Substitutions in a minibinder against a bacterial Knr4/Smi1-like protein

The target is a bacterial Knr4/Smi1-like domain-containing protein, or possibly one domain of it.

Target sequence: MPVYKPEDYEEVIARIRKKVVENHVQMGACLSEETIAAFEKNCGIQLPQAYRMFLTQVGDGCESMVDGFQLNRLEDLEQKDLSRPFMLEKEWIWECEDDRYGERYDTVEQAIQENVYQGNIELIDVGDCRTYNLIVTGKCRGEVWDFTDAGVQPCCERQDFLGWFELWLDHPDSTDYLKDYVYE

The site is largely made of acidic loops. The target's E91, E95, E97 and D99 flank I93 and C96, its D128 and D149 offer further carboxylates, and its D67 lies beside F69.

The starting binder has 69 residues: MSEELEEVKEEIEEAVERLGEYGGSREWLEEFRKIIKRNPDLTKEEVKELYRLFWRLRRLEFRERRKRQ

Folding the sequences together gives this model.
């Protein structure tokens, strides 16, 4: 569940901007409303508000984030299929769960292609068959998910974009960054 | 946590030690599949916990490999 509500986004963004400066994070330049609106029009979507405000007030990507990998810039994102909904509402670790879509699909691979690889943008590729993706269309819109070769799941208890980014800012060198994912 | 689950976690950690010097990300997944297959009495939730452990261990190892470069 998202940690922050829209009414808190300005305060959270101000706090994140301070942490970005304190931690010497090299952010890309903030985007104009016109640039974001053009992206949204081309893709047929509206970006989640938290990410949209982040792009205008914090910055567009950064060269070294999780494990030294780059947070992607808006212009570098794949624009295909963003308006088609990401269909999941909860984790699916397809390596160990029965194919929940087996009767509708001939293979698990087809089920993945039809339900998972749309309605989201890849925020960062952290190597080793793992990315973090922001859901832009579907019931989980606004959530950051952990995409792996064995399954997909919400990235942590702080699964909104601002919560996810701030968690990294608070723990940039921690080997336990993903440990918060199983937190309870 | 069951004693069986703890024994499987130790088996995973031993496999990580062997894999970490020689395996790519995909080979790590293949080895974990074999470990899960050898332990058919684990519950669905236990197996999910083991995949989360696997992801954490794989990330830590590859992060350490990058630091050595």
């Amino acid at each position: 569940m998202p940690v922050y509500k829209p009414e808190d986004y300005e305060e959270v963004i101000a706090r994140i901007r301070k942490k970005v400066v304190e931690n010497h994070v090299q952010m890309g330049a903030c985007l104009s409303e016109e640039t974001i609106a053009a992206f949204e029009k081309n893709c047929g979507i509206q970006l989640p508000q938290a990410y949209r405000m982040f792009l205008t007030q914090v910055g567009d990507g950064c060269e070294s984030m999780v494990d030294g990998f780059q947070l992607n810039r808006l212009e570098d994102l794949e624009q295909k299929d963003l308006s088609r909904p990401f269909m999941l509402e909860k984790e699916w670790i397809w390596e160990c769960e029965d194919d929940r879509y087996g009767e509708r699909y001939d293979t698990v691979e087809q089920a993945i292609q039809e339900n998972v690889y749309q309605g989201n943008i890849e925020l960062i590729d952290v190597g080793d068959c793992r990315t973090y993706n922001l859901i832009v269309t579907g019931k989980c819109r606004g959530e950051v998910w952990d995409f792996t070769d064995a399954g997909v799941q919400p990235c942590c208890e702080r699964q909104d974009f601002l919560g996810w980014f701030e968690l990294w800012l608070d723990h940039p060198d921690s080997t336990d960054y993903l440990k918060d994912y199983v937190y309870e | 946590m069951s004693e069986e689950l703890e024994e499987v976690k130790e088996e995973i950690e031993e496999a990580v030690e062997r894999l970490g010097e020689y395996g790519g990300s995909r080979e790590w997944l293949e080895e974990f599949r074999k470990i899960i297959k050898r332990n058919p009495d684990l519950t669905k939730e236990e197996v999910k916990e083991l995949y989360r452990l696997f992801w954490r261990l794989r990330r830590l190892e590859f992060r350490e490999r990058r630091k050595r470069q």

Binder helix 3 supplies most of the interface (positions 44 to 66), with help from helix 2 (positions 25 to 33). Below, residues numbered 67 or higher are the target's, and the rest are the binder's. All structures and outcomes are model predictions, untested by experiment. Each trial modifies the reference, the best design so far, and is compared with it.

Trial 1 makes R33Y, R52K, R58H and R66A. These arginines form salt bridges with the target: R33 with E95, R52 with E91, R58 with D149, and R66 with D67 and D128. In the model, the set appears to compromise binding severely. No reliable placement emerges, possibly because several charge pairs go at once.

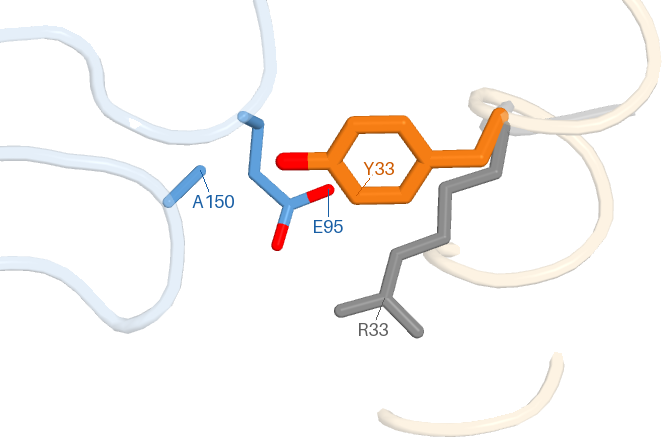
R33Y is overlaid on the earlier pose near E95 and A150, with the old side chain gray, the new one orange and target residues blue. Each close-up shows one of several predicted models, with close polar atoms joined by dashes; some don't hold up in repeat predictions, and the text doesn't count them.

Trial 2 combines S25T, K48Q, F62L and R66Y. S25, F62 and R66 all touch the target's D128, while K48 pairs with E91 and E97. Assessed computationally, the binder underperforms the reference. Its position is uncertain, and losing two positive charges may be the cost.

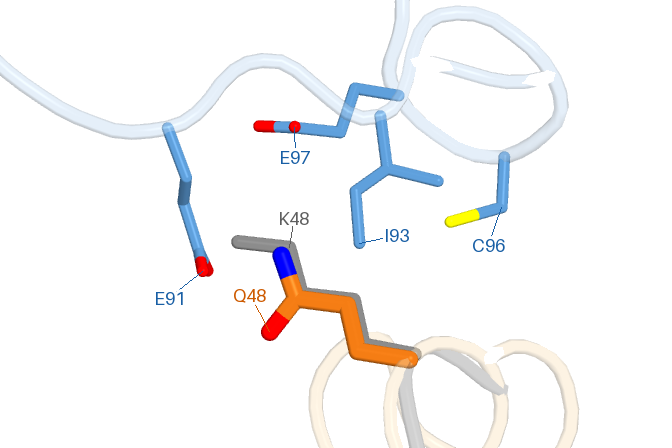
K48Q is overlaid on the earlier pose near target E91, I93 and E97.

Trial 3 makes W55Y, F62R and R66H. W55 rests against the target's I93, T148, A150 and Q153, and the other two meet D128. With these present, the binder's hold is expected to loosen greatly. No dependable structure shows why.

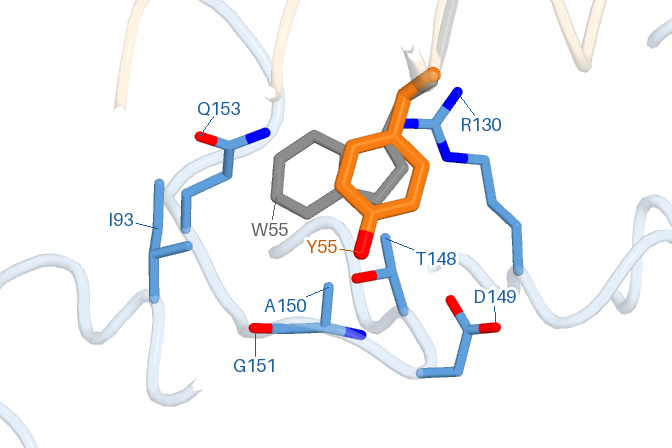
W55Y is overlaid on the earlier pose near target I93, T148 and A150.

Trial 4 brings S25K, K48N, R59Q and F62R. S25 and F62 contact D128, K48 pairs with E91 and E97, and R59 with D67. Upon these substitutions, the complex is predicted to form far less readily, and its geometry is unresolved. Net charge is unchanged, which suggests that charge placement matters.

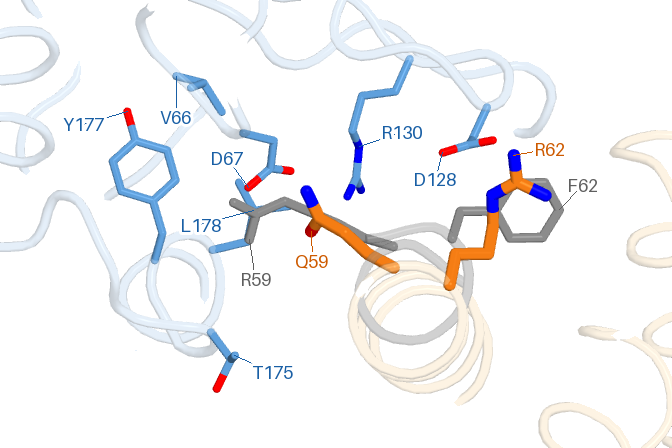
R59Q and F62R are overlaid on the earlier pose near target D67 and D128.

Trial 5 makes W55L, R58Y and R59W, replacing the tryptophan on T148 and A150 and the arginines paired with D149 and D67. By prediction, the combination appears to be about neutral, and it is not kept. The binder shifts: L55 meets R130 and T148, Y58 hydrogen-bonds to D128, and W59 lies against V126, R130 and L178. New packing may offset the lost salt bridges.

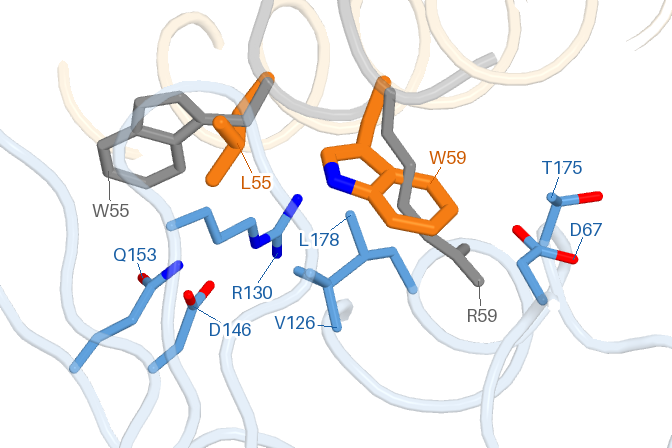
R59W and W55L are shown with target D67, V126, R130 and L178.

Trial 6 combines L29G, K44I, F62Y and R63Q. The first three positions touch D149, E97 and D128 respectively, and R63 engages D67 and the backbone of D173 and S174. As modelled, the binder falls far short of the reference and finds no settled position. Losing R63's bonds could contribute, as could a flexible glycine in helix 2.

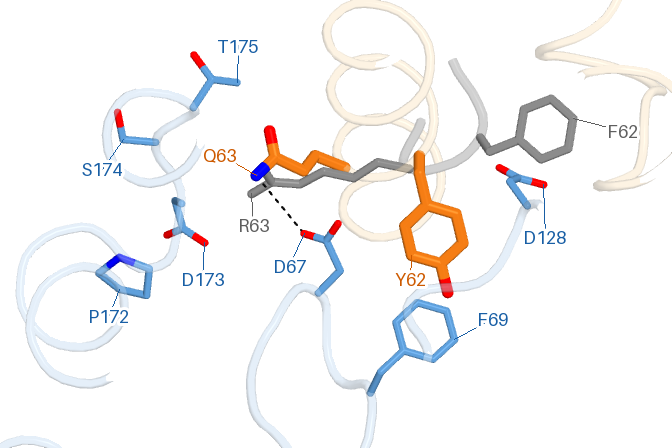
R63Q and F62Y are shown with target D67, D128, D173 and S174.

Trial 7 makes A15M, Y22T and W55L. A15 in helix 1 and Y22 in a loop have no lasting target contact, while W55 covers I93, T148, A150 and Q153. Provided all three are present, the predicted hold tightens greatly, and this design becomes the reference. L55 packs against T148 and A150 and has a backbone hydrogen bond with R130. K44 gains a salt bridge to D99 and K48 reaches C96, though S25 loses its hydrogen bond to D128. The smaller leucine may let helix 3 seat better, but its share cannot be separated from the other two.

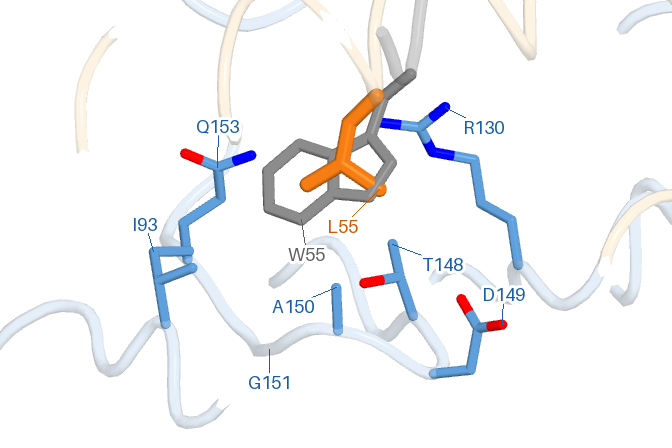
W55L is shown with target R130, T148 and A150.

Trial 8 brings R33V, K48G, R52M and R58K, at positions that between them pair with E91, E95, E97 and D149. Upon these changes, the modelled complex forms far less readily. In a shifted pose, V33 only grazes E95, G48 has no stable partner, M52 meets L178, and K58 keeps just a hydrogen bond to the D128 backbone. The missing salt bridges are the likely cause.

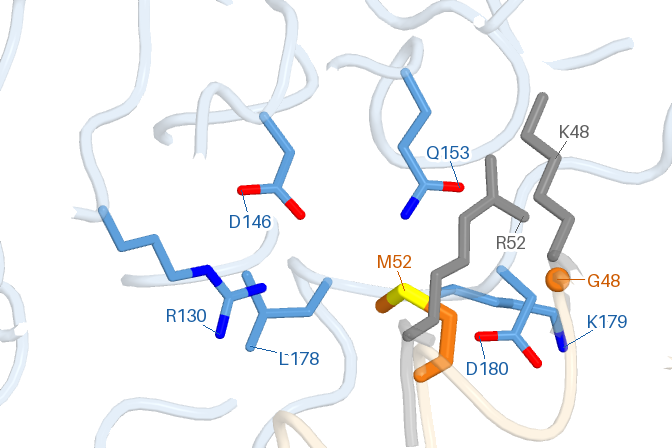
K48G and R52M are shown near target R130, Q153 and L178, with the old binder overlaid on the new pose.

Trial 9 makes E7R, L29K and R56Q. E7 has no steady target partner, L29 now rests on E95, and R56 brushes T175 and D176. In the model, the set appears to compromise binding. K29 pairs with E95 and bonds to the D149 backbone, while K44 trades D99 for E97 and K48 loses packing against E91 and E97. Those losses may outweigh the new bonds.

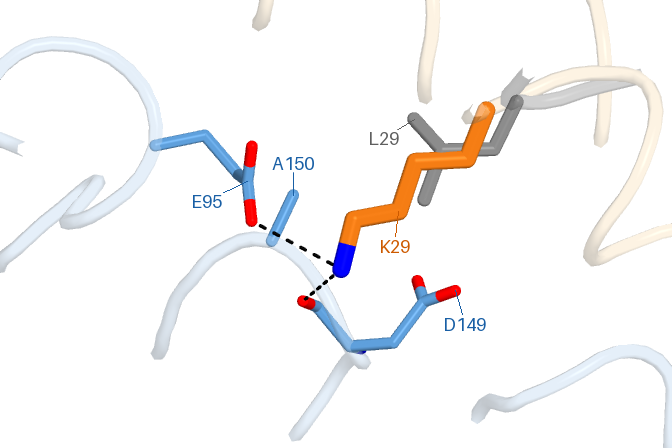
L29K is shown with target E95, D149 and A150.

Trial 10 combines R33Y, L60A and R66K. R33 pairs with E95, L60 touches T175, and R66 engages D67 and F69. Assessed by the model, the binder badly underperforms the reference, with no trustworthy pose. As in trial 1, tyrosine cannot replace the charge facing E95, which may be part of the reason.

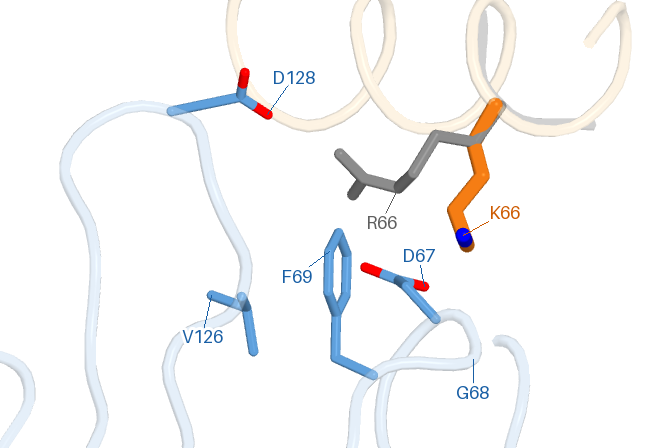
R66K is shown with target D67, F69 and D128.

Trial 11 makes L29T, R59Y, F62R and R63H. L29 touches E95 and F62 touches D128, while both arginines pair with D67 and bond to target backbone around S174. With these in place, the hold is predicted to loosen sharply. The new contacts are uncertain, but taking two partners from D67 is a plausible cause.

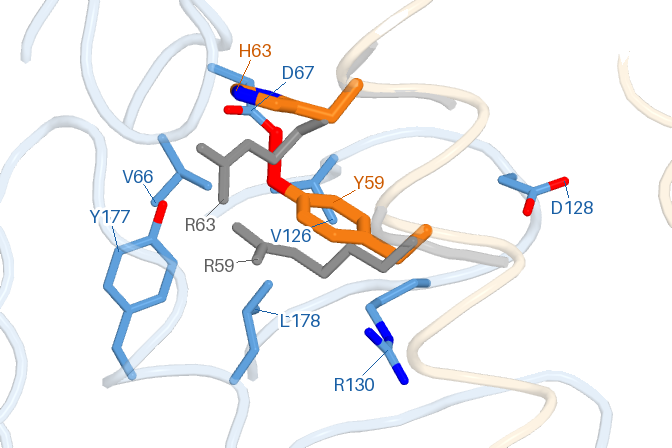
R59Y and R63H are shown with target D67, D128 and R130.

Trial 12 brings L29Y, R63V and R66E, replacing the leucine on E95 and two arginines paired with D67. Upon substitution, the complex is expected to form much less readily. The binder moves, putting Y29 on D149 and A150 and V63 on T175, and leaving E66 unpartnered. Valine cannot reproduce arginine's hydrogen bonds, and the acidic surface probably repels glutamate.

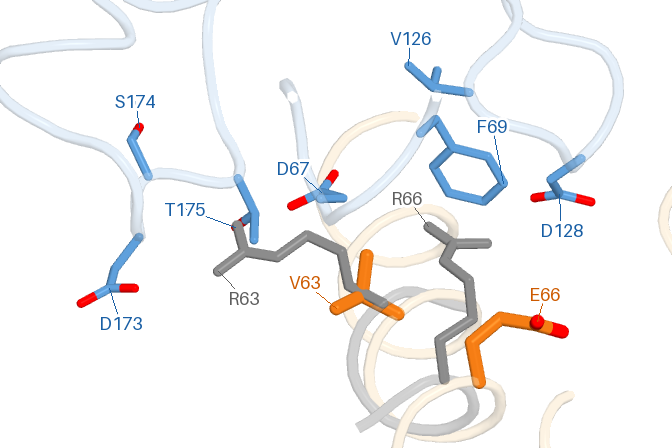
R63V and R66E are shown with target D67, F69 and T175.

Trial 13 makes R26K, R33M, F62Y and R66L. R26 touches C129, R33 pairs with E95, F62 meets D128, and R66 engages D67 and F69. Computationally, these appear to compromise binding heavily. The binder cannot be placed with confidence, perhaps because both contacting helices lose a salt bridge.

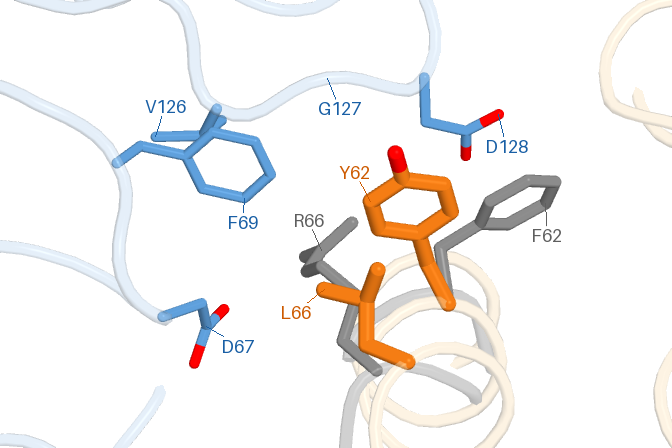
F62Y and R66L are shown with target D67, F69 and D128.

Trial 14 combines K48H, Y51R, L55R and R66L. K48 and Y51 lie against I93, C96 and neighbouring glutamates, L55 against T148 and A150, and R66 against D67 and F69. The modelled binder performs far below the reference and has no clear pose. Arginine may suit the packing at 51 and 55 poorly, especially near the target's positive R130.

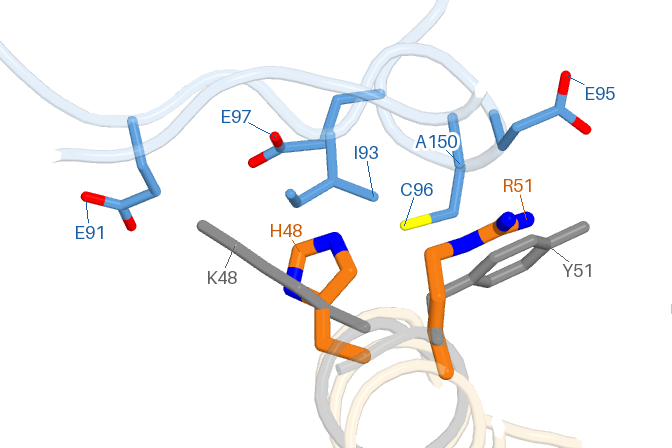
Y51R and K48H are overlaid on the earlier pose near target E91, I93 and C96.

Trial 15 makes K44F, K48D and Y51W. K44 pairs with D99, K48 with E91 and E97, and Y51 covers I93, E95 and C96. Given these substitutions, the computed hold loosens greatly. No reliable complex results, and an aspartate facing two glutamates is a likely liability.

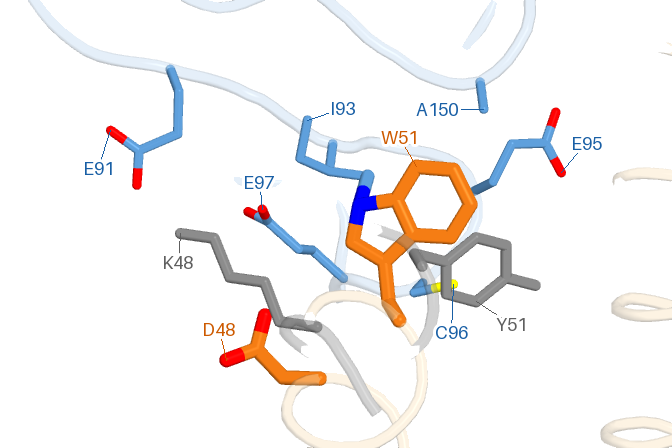
Y51W and K48D are shown with target E91, I93, E95 and E97.

Trial 16 brings I12T, E13D, S25A and L29K. I12 and E13 in helix 1 make no steady target contact, S25 touches D128, and L29 touches E95. Upon these changes, the complex is predicted to form more readily, and this design becomes the reference. A25 fits against D128 and C129, with a backbone hydrogen bond to D128, and K29 bridges both E95 and D149. W28 reaches D128 and R58 pairs with it, although R66 loses its salt bridge to D67. Closer engagement of D128 and D149 may explain the gain. L29K was also part of the setback in trial 9, so it is no guarantee by itself.

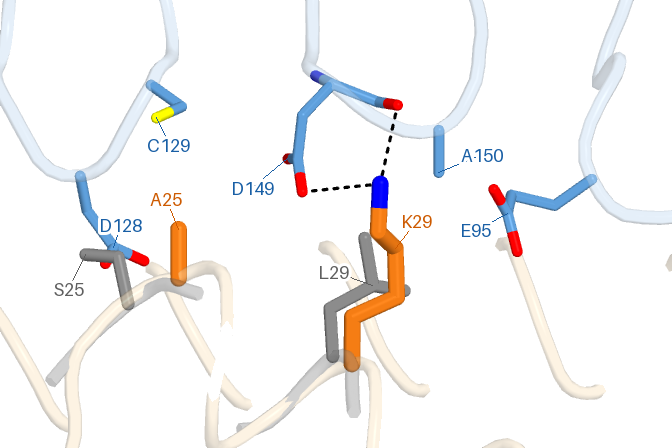
L29K and S25A are shown with target E95, D128, C129 and D149.

Trial 17 makes R52I, L55F, R56K and F62L. R52 pairs with E91, L55 rests on T148 and A150, R56 bonds to T175, and F62 covers F69, G127 and D128. According to the model, the set appears to compromise binding greatly. F55 keeps leucine's contacts, but I52 and K56 scarcely reach the target and L62 retains only D128. The losses at those three positions probably matter.

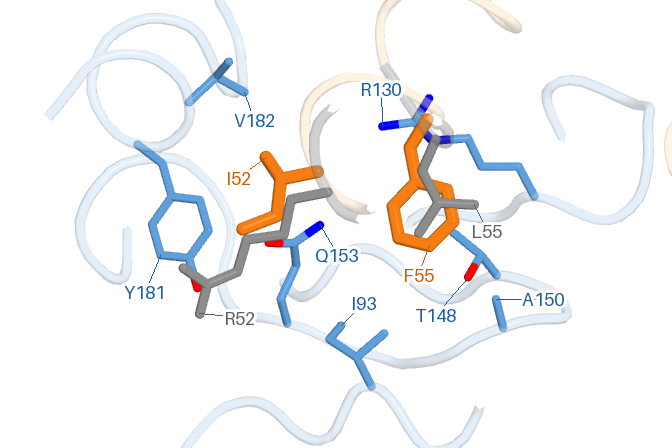
L55F and R52I are shown with target R130, T148, A150 and Q153.

The best design is that of trial 16, predicted to bind far better than the start. It carries I12T, E13D, A15M, Y22T, S25A, L29K and W55L.

Final sequence: MSEELEEVKEETDEMVERLGETGGAREWKEEFRKIIKRNPDLTKEEVKELYRLFLRLRRLEFRERRKRQ

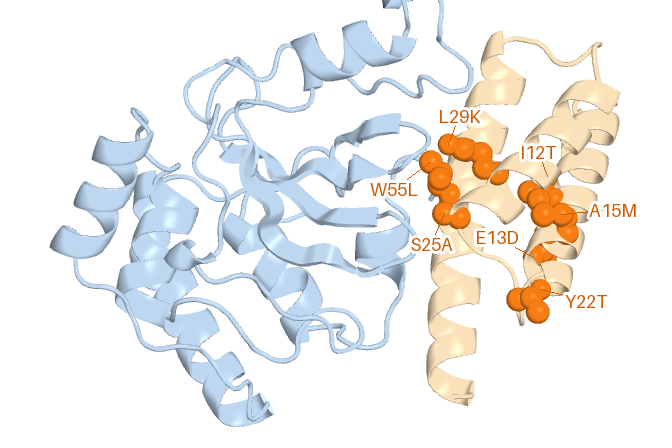
The final complex has the target in pale blue and the binder in pale orange, with side chains that differ from the start as orange spheres.

The predictions favor a binder that meets this target's carboxylates with well-placed positive side chains. On helix 2, K29 and R33 face E95, with K29 also reaching D149. On helix 3, K44, K48 and R52 cover D99, E97 and E91, R58 spans D128 and D149, and R59, R63 and R66 gather around D67. Between these charges, the favored side chains are uncharged and pack closely: a small A25 at D128 and C129, V47 and aromatic Y51 at C96, a mid-sized L55 on T148 and A150, and aromatic F62 across F69, G127 and D128. Because every trial changes several residues, these preferences are inferences. The predictions disfavor combinations that strip salt bridges without adding packing, put acidic residues at binder positions 48 or 66, or replace the packing residues at 51, 55 or 62 with arginine.